Designing a minibinder against an EF-Tu/IF-2/RF-3 family GTPase

A phenylalanine sits on a strand of this Timonella senegalensis protein, with an aspartate to one side and a threonine-bearing loop to the other. The sequence used may represent just one domain of the EF-Tu/IF-2/RF-3 family GTPase.

Target sequence: MGWFTRRKAEAPTVPGVPFVFLVEDLFIITGRGQVFTGKVESGTIAVGQRVNVNVSGHNFPAVVSGLEKFAEKATAASAGEVVGVLLKGLDPEAVPRVTLGSDNYIDASAIKNIQITQA

Starting 73-residue binder: QLPGDSPEEGSYLINRMVRAVLEMLRRGEREEAKRLIRATLDLIDRFQRHWSEPDDQKFLDEQRAILERYLAQ

Co-folded model of the target and the binder:
């Protein structure tokens, strides 16, 4: 009776598998860095993948350092899933910001122009 | 233990609320901003009582400090 098969190991990283992640929001969280929340439109995004962060037509390379799904850590996410993507190596200038006095915050109006795709 | 709110989702919420405060202040919406500051500070107080990790407390302290500067103005 095999309708219930479970694999024990973590999902491997699959470089070069096409995916599109549509960014809906972006947060800067102490201890976790920048978290890009949104939805996987197509394909599968996984920890360890090299990605391009497209911001208004400009690509910034990065690596997926973590995924947060339903407030839990995950190693991969597939089309239709809503997740937070943590990145490493992303150029700080990729993140659109606004200044008020001495405070810097994310420019929410620019977030809708961000996509993450396989590198 | 905590009644439902994770530090991951709670930190998204706090960050979004603080961003909204700063945008209201930038647009000159002072009284609306002050109301949101007070609501956000209450939520930070709740999270500080329930979250345990040092980095989560540091994040909340940082957000509180921003809000308190503007509440005094």
């Amino acid at each position: 009776m095999g309708w219930f098969t479970r694999r024990k190991a973590e999902a491997p990283t699959v470089p070069g598998v096409p995916f599109v992640f549509l960014v809906e929001d972006l947060f800067i969280i102490t201890g976790r860095g920048q978290v890009f929340t949104g939805k996987v439109e197509s394909g599968t995004i996984a920890v360890g993948q090299r990605v391009n962060v497209n911001v208004s037509g400009h690509n910034f390379p990065a690596v997926v350092s973590g995924l947060e799904k339903f407030a839990e850590k995950a190693t991969a996410a597939s089309a239709g899933e809503v997740v937070g993507v943590l990145l490493k190596g992303l150029d700080p200038e990729a993140v659109p910001r606004v200044t008020l006095g001495s405070d810097n915050y994310i420019d929410a109006s620019a977030i809708k122009n961000i996509q993450i795709t396989q590198a | 233990q905590l009644p439902g709110d994770s530090p991951e989702e709670g930190s998204y919420l706090i960050n979004r609320m603080v961003r909204a405060v700063l945008e209201m202040l930038r647009r000159g919406e002072r009284e609306e901003a002050k109301r949101l500051i007070r609501a956000t500070l209450d939520l930070i107080d709740r999270f500080q009582r329930h979250w345990s990790e040092p980095d989560d407390q540091k994040f909340l302290d940082e957000q509180r400090a921003i809000l308190e500067r503007y509440l005094a103005q």

The binder's first helix lay across that phenylalanine, the target's F27, and extended toward its Y105. The third helix met the target's T30 loop and the region around its L100 and D103. All structures and binding effects here were computed, and only experiments could confirm them. Each variant was built on the current lead, initially the starting design, and compared with it.

1. E8→Q + E23→W altered both ends of the first helix. E8 had rested against the target's R32 and A71, and E23 had hydrogen-bonded to its Y105. The calculation strongly disfavored the pair. No reliable bound arrangement emerged, so there were no new contacts to interpret and neither change could be singled out.

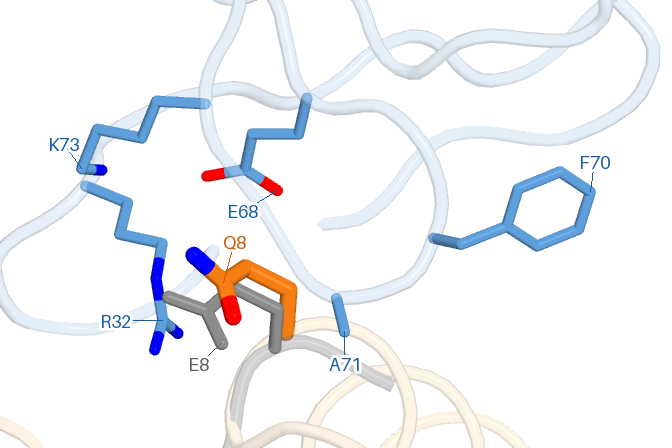
E8→Q beside target R32, E68 and A71, with the old side chain gray, the new one orange and target residues blue. These views use one predicted model apiece and draw its polar contacts as dashes; the text counts only contacts that most of the models share.

2. Y70→W enlarged a third-helix residue that had packed against the target's L100 and D103, hydrogen-bonding to the backbone of the former and also to the latter. This variant was expected to be a weaker binder. Tryptophan kept the L100 packing and the D103 bond but lost the backbone bond, perhaps because its ring nitrogen could not stand in for the tyrosine hydroxyl.

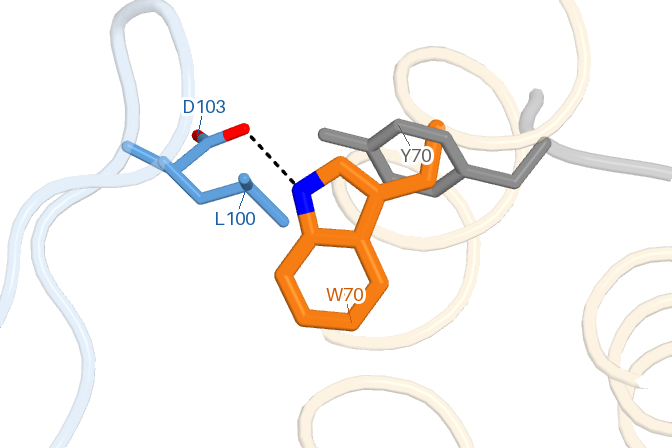
Y70→W with target L100 and D103.

3. E8→L replaced the glutamate lying against the target's R32 and A71. The change was predicted to be helpful, and it entered the current lead. Leucine packed against the target's R32, E68, A71 and E72, and its backbone hydrogen-bonded to R32. Better packing may have contributed, as may the removal of a negative charge close to the target's glutamates.

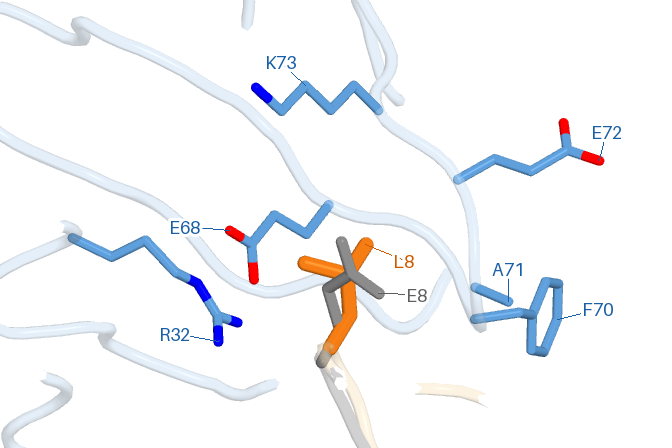
E8→L among target R32, E68, A71 and E72.

4. E23→W + E62→F put aromatic rings in place of glutamates that had hydrogen-bonded to the target's Y105 and T30, respectively. A much weaker binder was expected. The calculation could not place it on the target with confidence. E23→W had also been present in the first variant, which made it a suspect, although it was never tested alone.

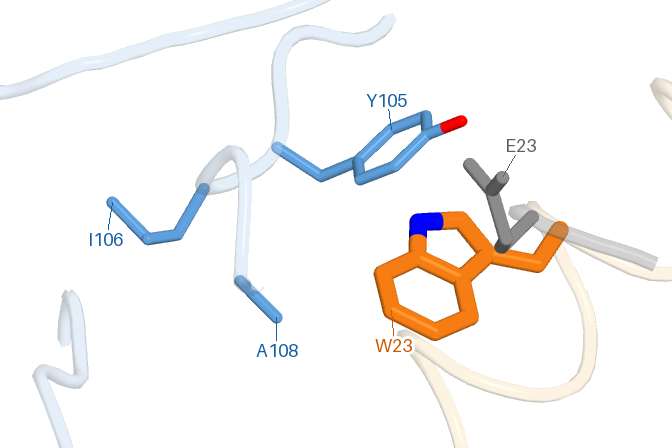
E23→W near target Y105, I106 and A108.

5. F59→H changed a third-helix ring that had leaned on the target's I29 and T30. It was predicted to be harmless, with no real gain, and was not kept. Histidine preserved that packing and added hydrogen bonds to T30 and its backbone. Meanwhile, the binder's S11 and Y12 lost their bonds to the target's R32 and E68, possibly cancelling the benefit.

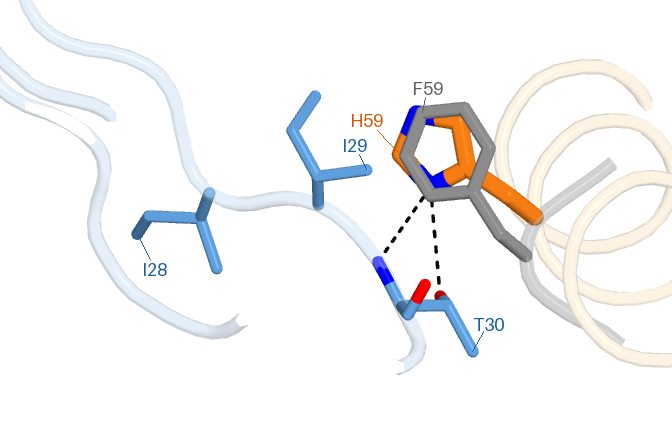
F59→H against target I29 and T30.

6. Y12→M removed a first-helix tyrosine that had covered the target's F27, V35 and T37 and hydrogen-bonded to its E68. The calculation disfavored it. Methionine reached only F27 and T37, and the binder's L8 slipped off the target's A71 and E72. In this setting the tyrosine's reach and polar tip seemed worth more than a new salt bridge between binder D56 and target R32.

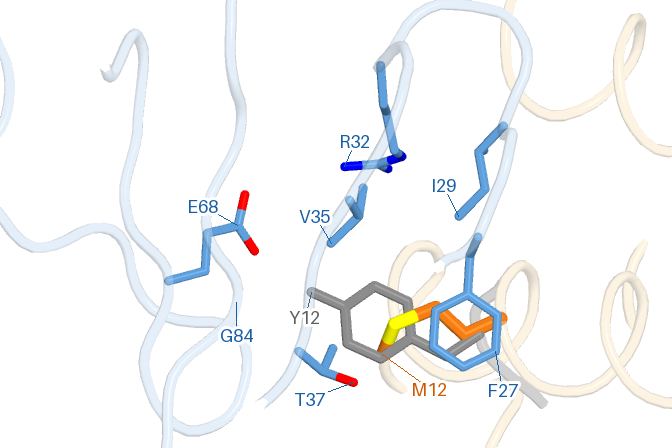
Y12→M with target F27, V35, T37 and E68.

7. E62→S shortened the third-helix side chain that had hydrogen-bonded to the target's T30. The prediction was that this would be harmful. Serine hardly reached the threonine, and no other contacts changed. A hydroxyl can form hydrogen bonds, but this one probably sat too close to its own helix to span the gap.

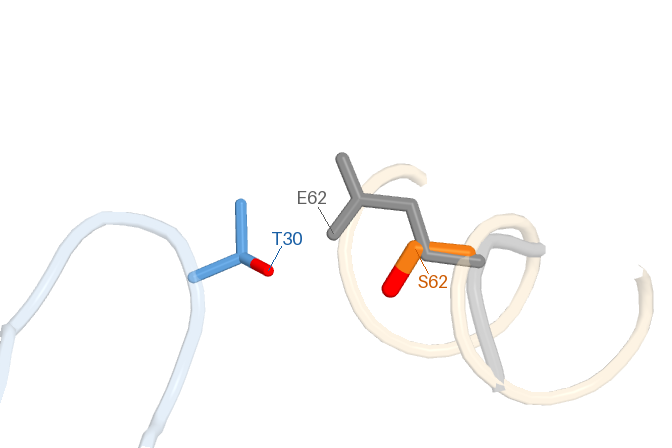
E62→S opposite target T30.

8. R16→E + E62→H involved both contacting helices. R16 had formed a salt bridge with the target's D25 and lain against its F27, while E62 had bonded to its T30. The variant was expected to be a far weaker binder. The new glutamate only grazed F27; histidine kept a bond to T30, though binder K58 lost contact there. Placing an acid near the target's D25 was a plausible cost, but the changes were not separated.

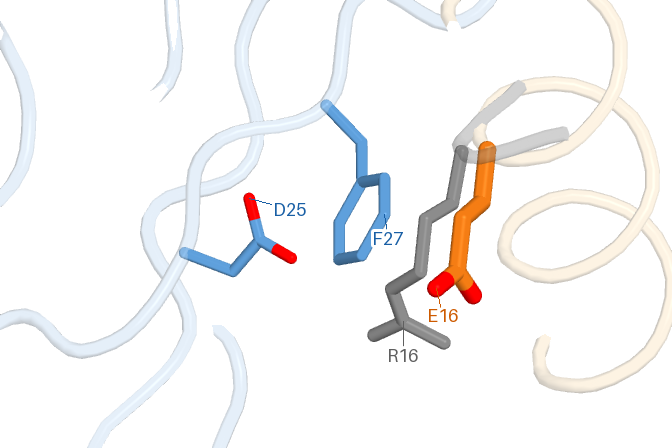
R16→E beside target D25 and F27.

9. L25→K put a charge where the binder's first helix had packed against the target's L100. This was predicted to be very harmful. Lysine found no lasting partner, and the disturbance spread: binder N15 lost its contacts with the target's I29 and I28 backbone, and binder R19 left the target's Y105. The leucine probably helped seat the helix against a nonpolar surface that offered little to a charged group.

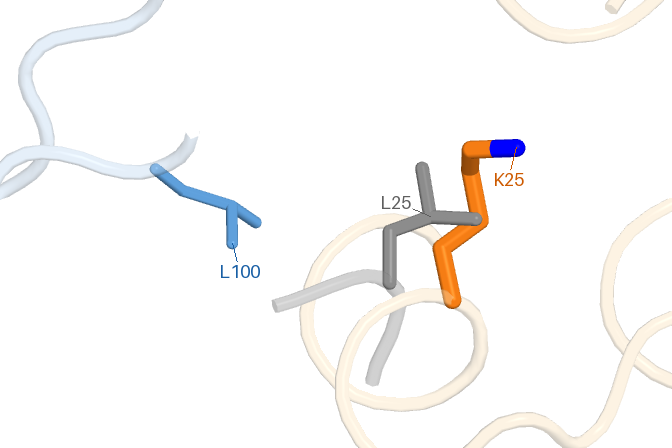
L25→K near target L100.

10. L8→N exchanged the leucine touching the target's R32, E68, A71 and E72 for a polar residue of similar size. The calculation favored neither version, so leucine stayed. Asparagine packed on E68 and hydrogen-bonded to the backbone of the target's F70. That suggested the earlier gain owed more to losing the glutamate than to any need for a hydrophobic side chain.

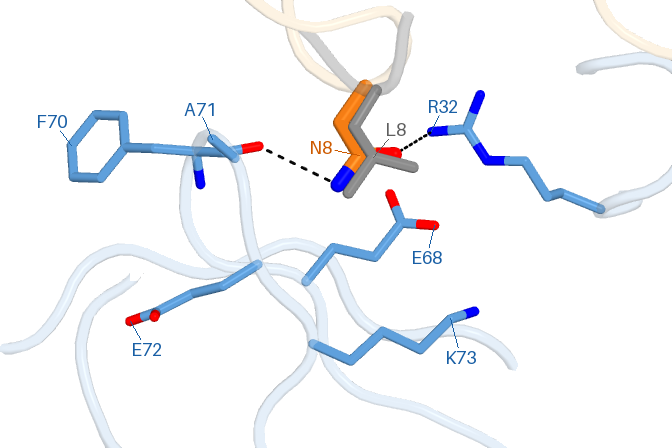
L8→N with target R32, E68, F70 and A71.

11. S6→A removed a hydroxyl in the loop before the first helix, where serine had only brushed the target's A71. The change was predicted to be harmless but no improvement, and was not carried forward. Alanine made the same glancing contact, so the hydroxyl apparently contributed little.

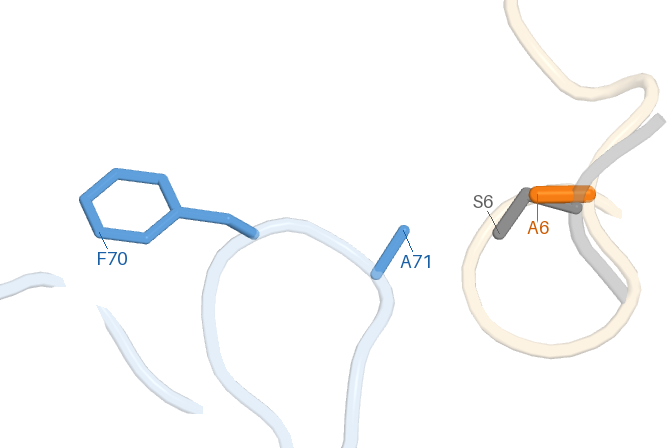
S6→A near target F70 and A71.

12. Y12→H + K58→R replaced the tyrosine spanning the target's F27, V35, T37 and E68, along with a lysine resting on its T30. Together they were heavily disfavored by the calculation. Histidine retained only F27, arginine scarcely met T30, and binder L8 and N15 lost some packing. Poorer coverage of the target's strands may have mattered, though either change could have been responsible.

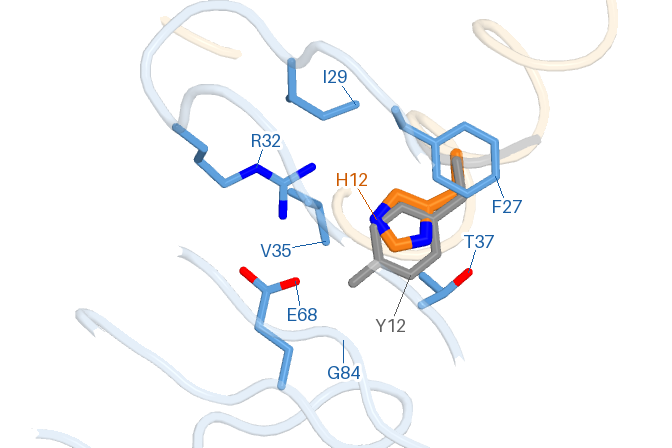
Y12→H over target F27, V35, T37 and E68.

13. E23→Y substituted a ring for the glutamate that had both packed against and hydrogen-bonded to the target's Y105. The result was expected to be a weaker binder. The tyrosines packed together, but the hydrogen bond disappeared, as did the one from binder R26 to Y105. Ring contact seemed a poor replacement for those polar interactions.

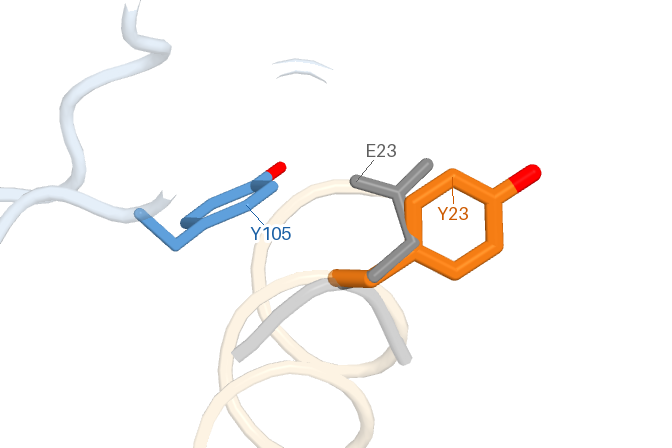
E23→Y against target Y105.

14. E23→D kept the charge but shortened the same partner of the target's Y105. This change, too, was predicted to be harmful. Aspartate still bonded to and packed against Y105, while binder L22 lost touch with the target's D103. The contacts explained little; glutamate's longer reach or greater preference for helices may have counted.

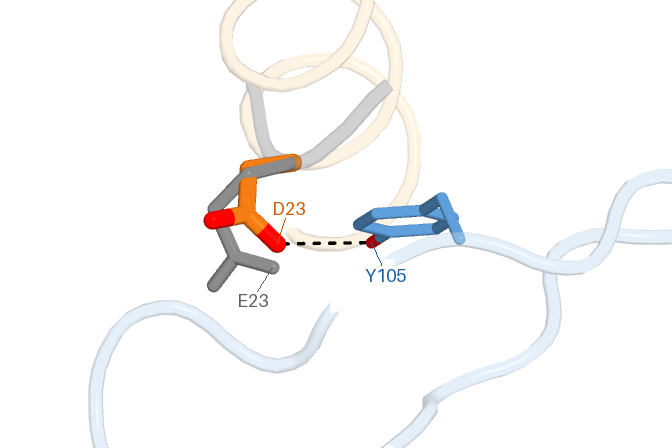
E23→D against target Y105.

15. E9→V + E62→L replaced acids with hydrophobic residues. E9 had lightly touched the target's F70 and A71, and E62 had hydrogen-bonded to its T30. The calculation disfavored this variant. Valine packed on F70 and leucine on T30, but the hydrogen bond was gone, along with binder K58's contact with T30. Losing that bond was a reasonable explanation, given the serine result, although valine may have contributed.

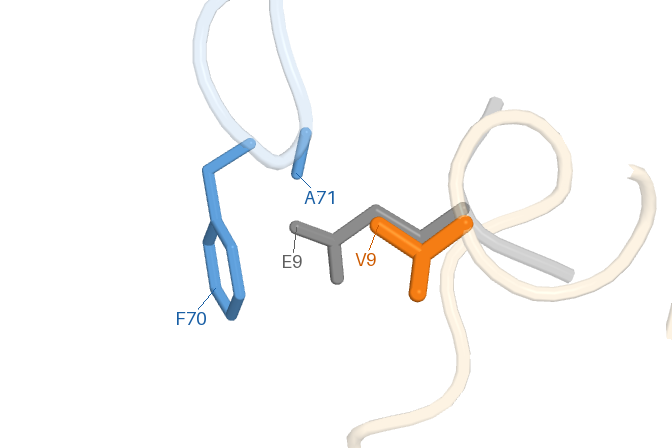
E9→V beside target F70 and A71.

16. F59→Y added a hydroxyl to the ring lying on the target's I29 and T30. A weaker binder was expected. Tyrosine packed on the same residues without gaining a hydrogen bond. Elsewhere, binder D56 gained a salt bridge to the target's R32, but S11 lost its bond to that arginine and R16 its bridge to the target's D25. Since histidine had been tolerated, extra length seemed a likelier problem than polarity.

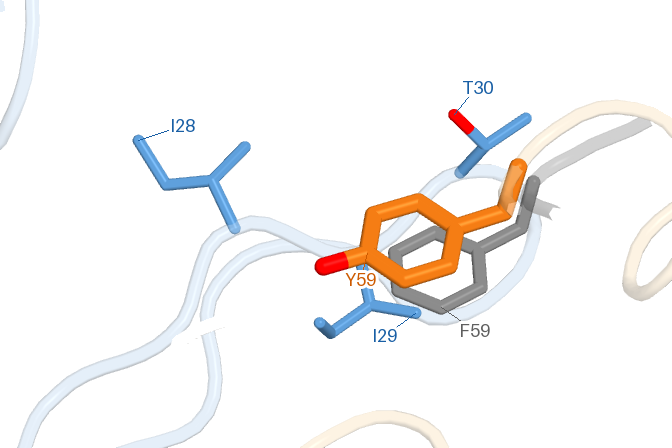
F59→Y against target I29 and T30.

17. N15→Q + Y70→R changed a residue on each contacting helix. N15 had touched the target's F27 and I29 and bonded to its I28 backbone; Y70 had packed against and bonded to its L100 and D103. The variant was expected to be a stronger binder and became the current lead. Glutamine kept F27 and the backbone bond but left I29. Arginine preserved the L100 packing and backbone bond, unlike tryptophan, which had lost the bond, and formed a salt bridge with D103. Binder D56 also paired with the target's R32. The added charge pairing may have helped, but neither change could be credited alone.

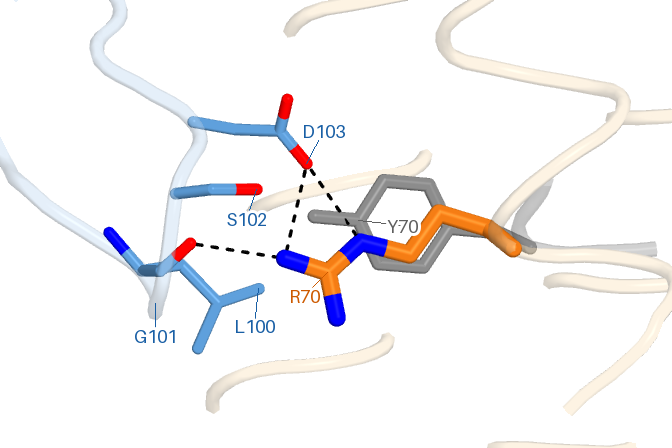
Y70→R with target L100 and D103.

18. Y12→M was tried again, now on a lead whose tyrosine packed against the target's F27, I29, V35 and T37 but no longer bonded to its E68. The calculation favored the change, and it was kept. Methionine again touched F27 and T37, while binder L8 picked up the target's V35. The reversal may have arisen because there was no longer a hydrogen bond to forfeit, and a neighbor covered some of the vacated surface.

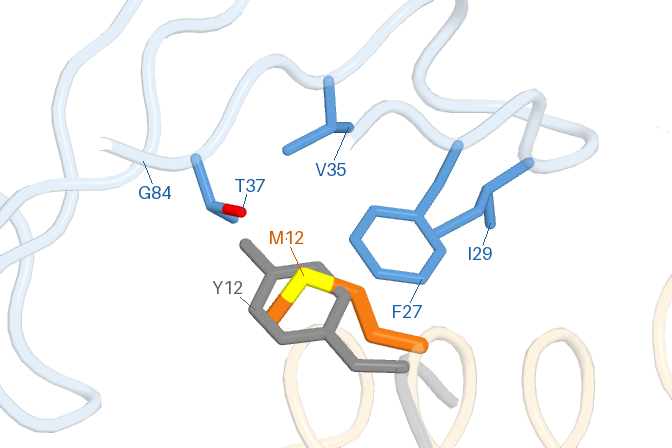
Y12→M with target F27, I29, V35 and T37.

19. R16→Y replaced an arginine that by then lay against the target's F27 without a salt bridge to its D25. It was predicted to be harmless, without a clear benefit, and arginine was retained. Tyrosine only skimmed D25 and F27, suggesting that this lead depended little on a positive charge here.

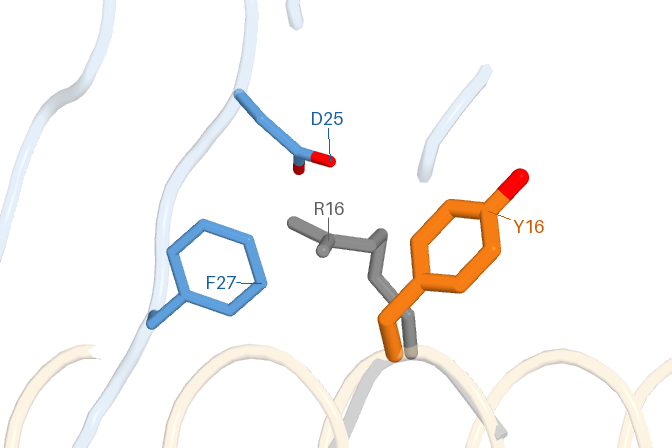
R16→Y beside target D25 and F27.

The best design carried E8→L + Y12→M + N15→Q + Y70→R. It was expected to be a much stronger binder than the start, and its interface was predicted with confidence.

Final sequence: QLPGDSPLEGSMLIQRMVRAVLEMLRRGEREEAKRLIRATLDLIDRFQRHWSEPDDQKFLDEQRAILERRLAQ

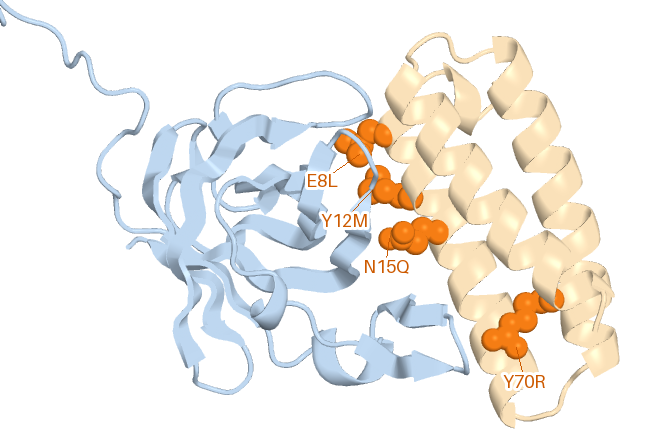
The final complex, with the target pale blue, the binder pale orange and side chains that differ from the start shown as orange spheres.

For this target, the predictions favored a helix covering its F27 with binder M12, Q15 and R16, with polar groups meeting the strand's backbone. Binder Q15 bonded to the target's I28, and R19 to its L26 while also pairing with its D25, although R19 was never varied. Methionine at binder position 12 was preferred only after positions 15 and 70 had changed. An uncharged leucine or asparagine suited position 8.

Toward the target's L100, D103 and Y105, the favored binder offered leucines at 22 and 25, a full-length glutamate at 23, and arginines at 69 and 70 to meet the aspartate. Leucine 25 was far preferable to lysine, even though it made no direct contact in the final model. At the target's I29 and T30, the predictions favored phenylalanine or histidine at binder position 59 and a hydrogen-bonding side chain with glutamate's reach at 62.

The calculations argued against a ring or a shorter acid at binder position 23, lysine at 25, tyrosine at 59, serine at 62 and tryptophan at 70. An acid at 16 and histidine at 12 were also suspect, though each was tested only alongside another change.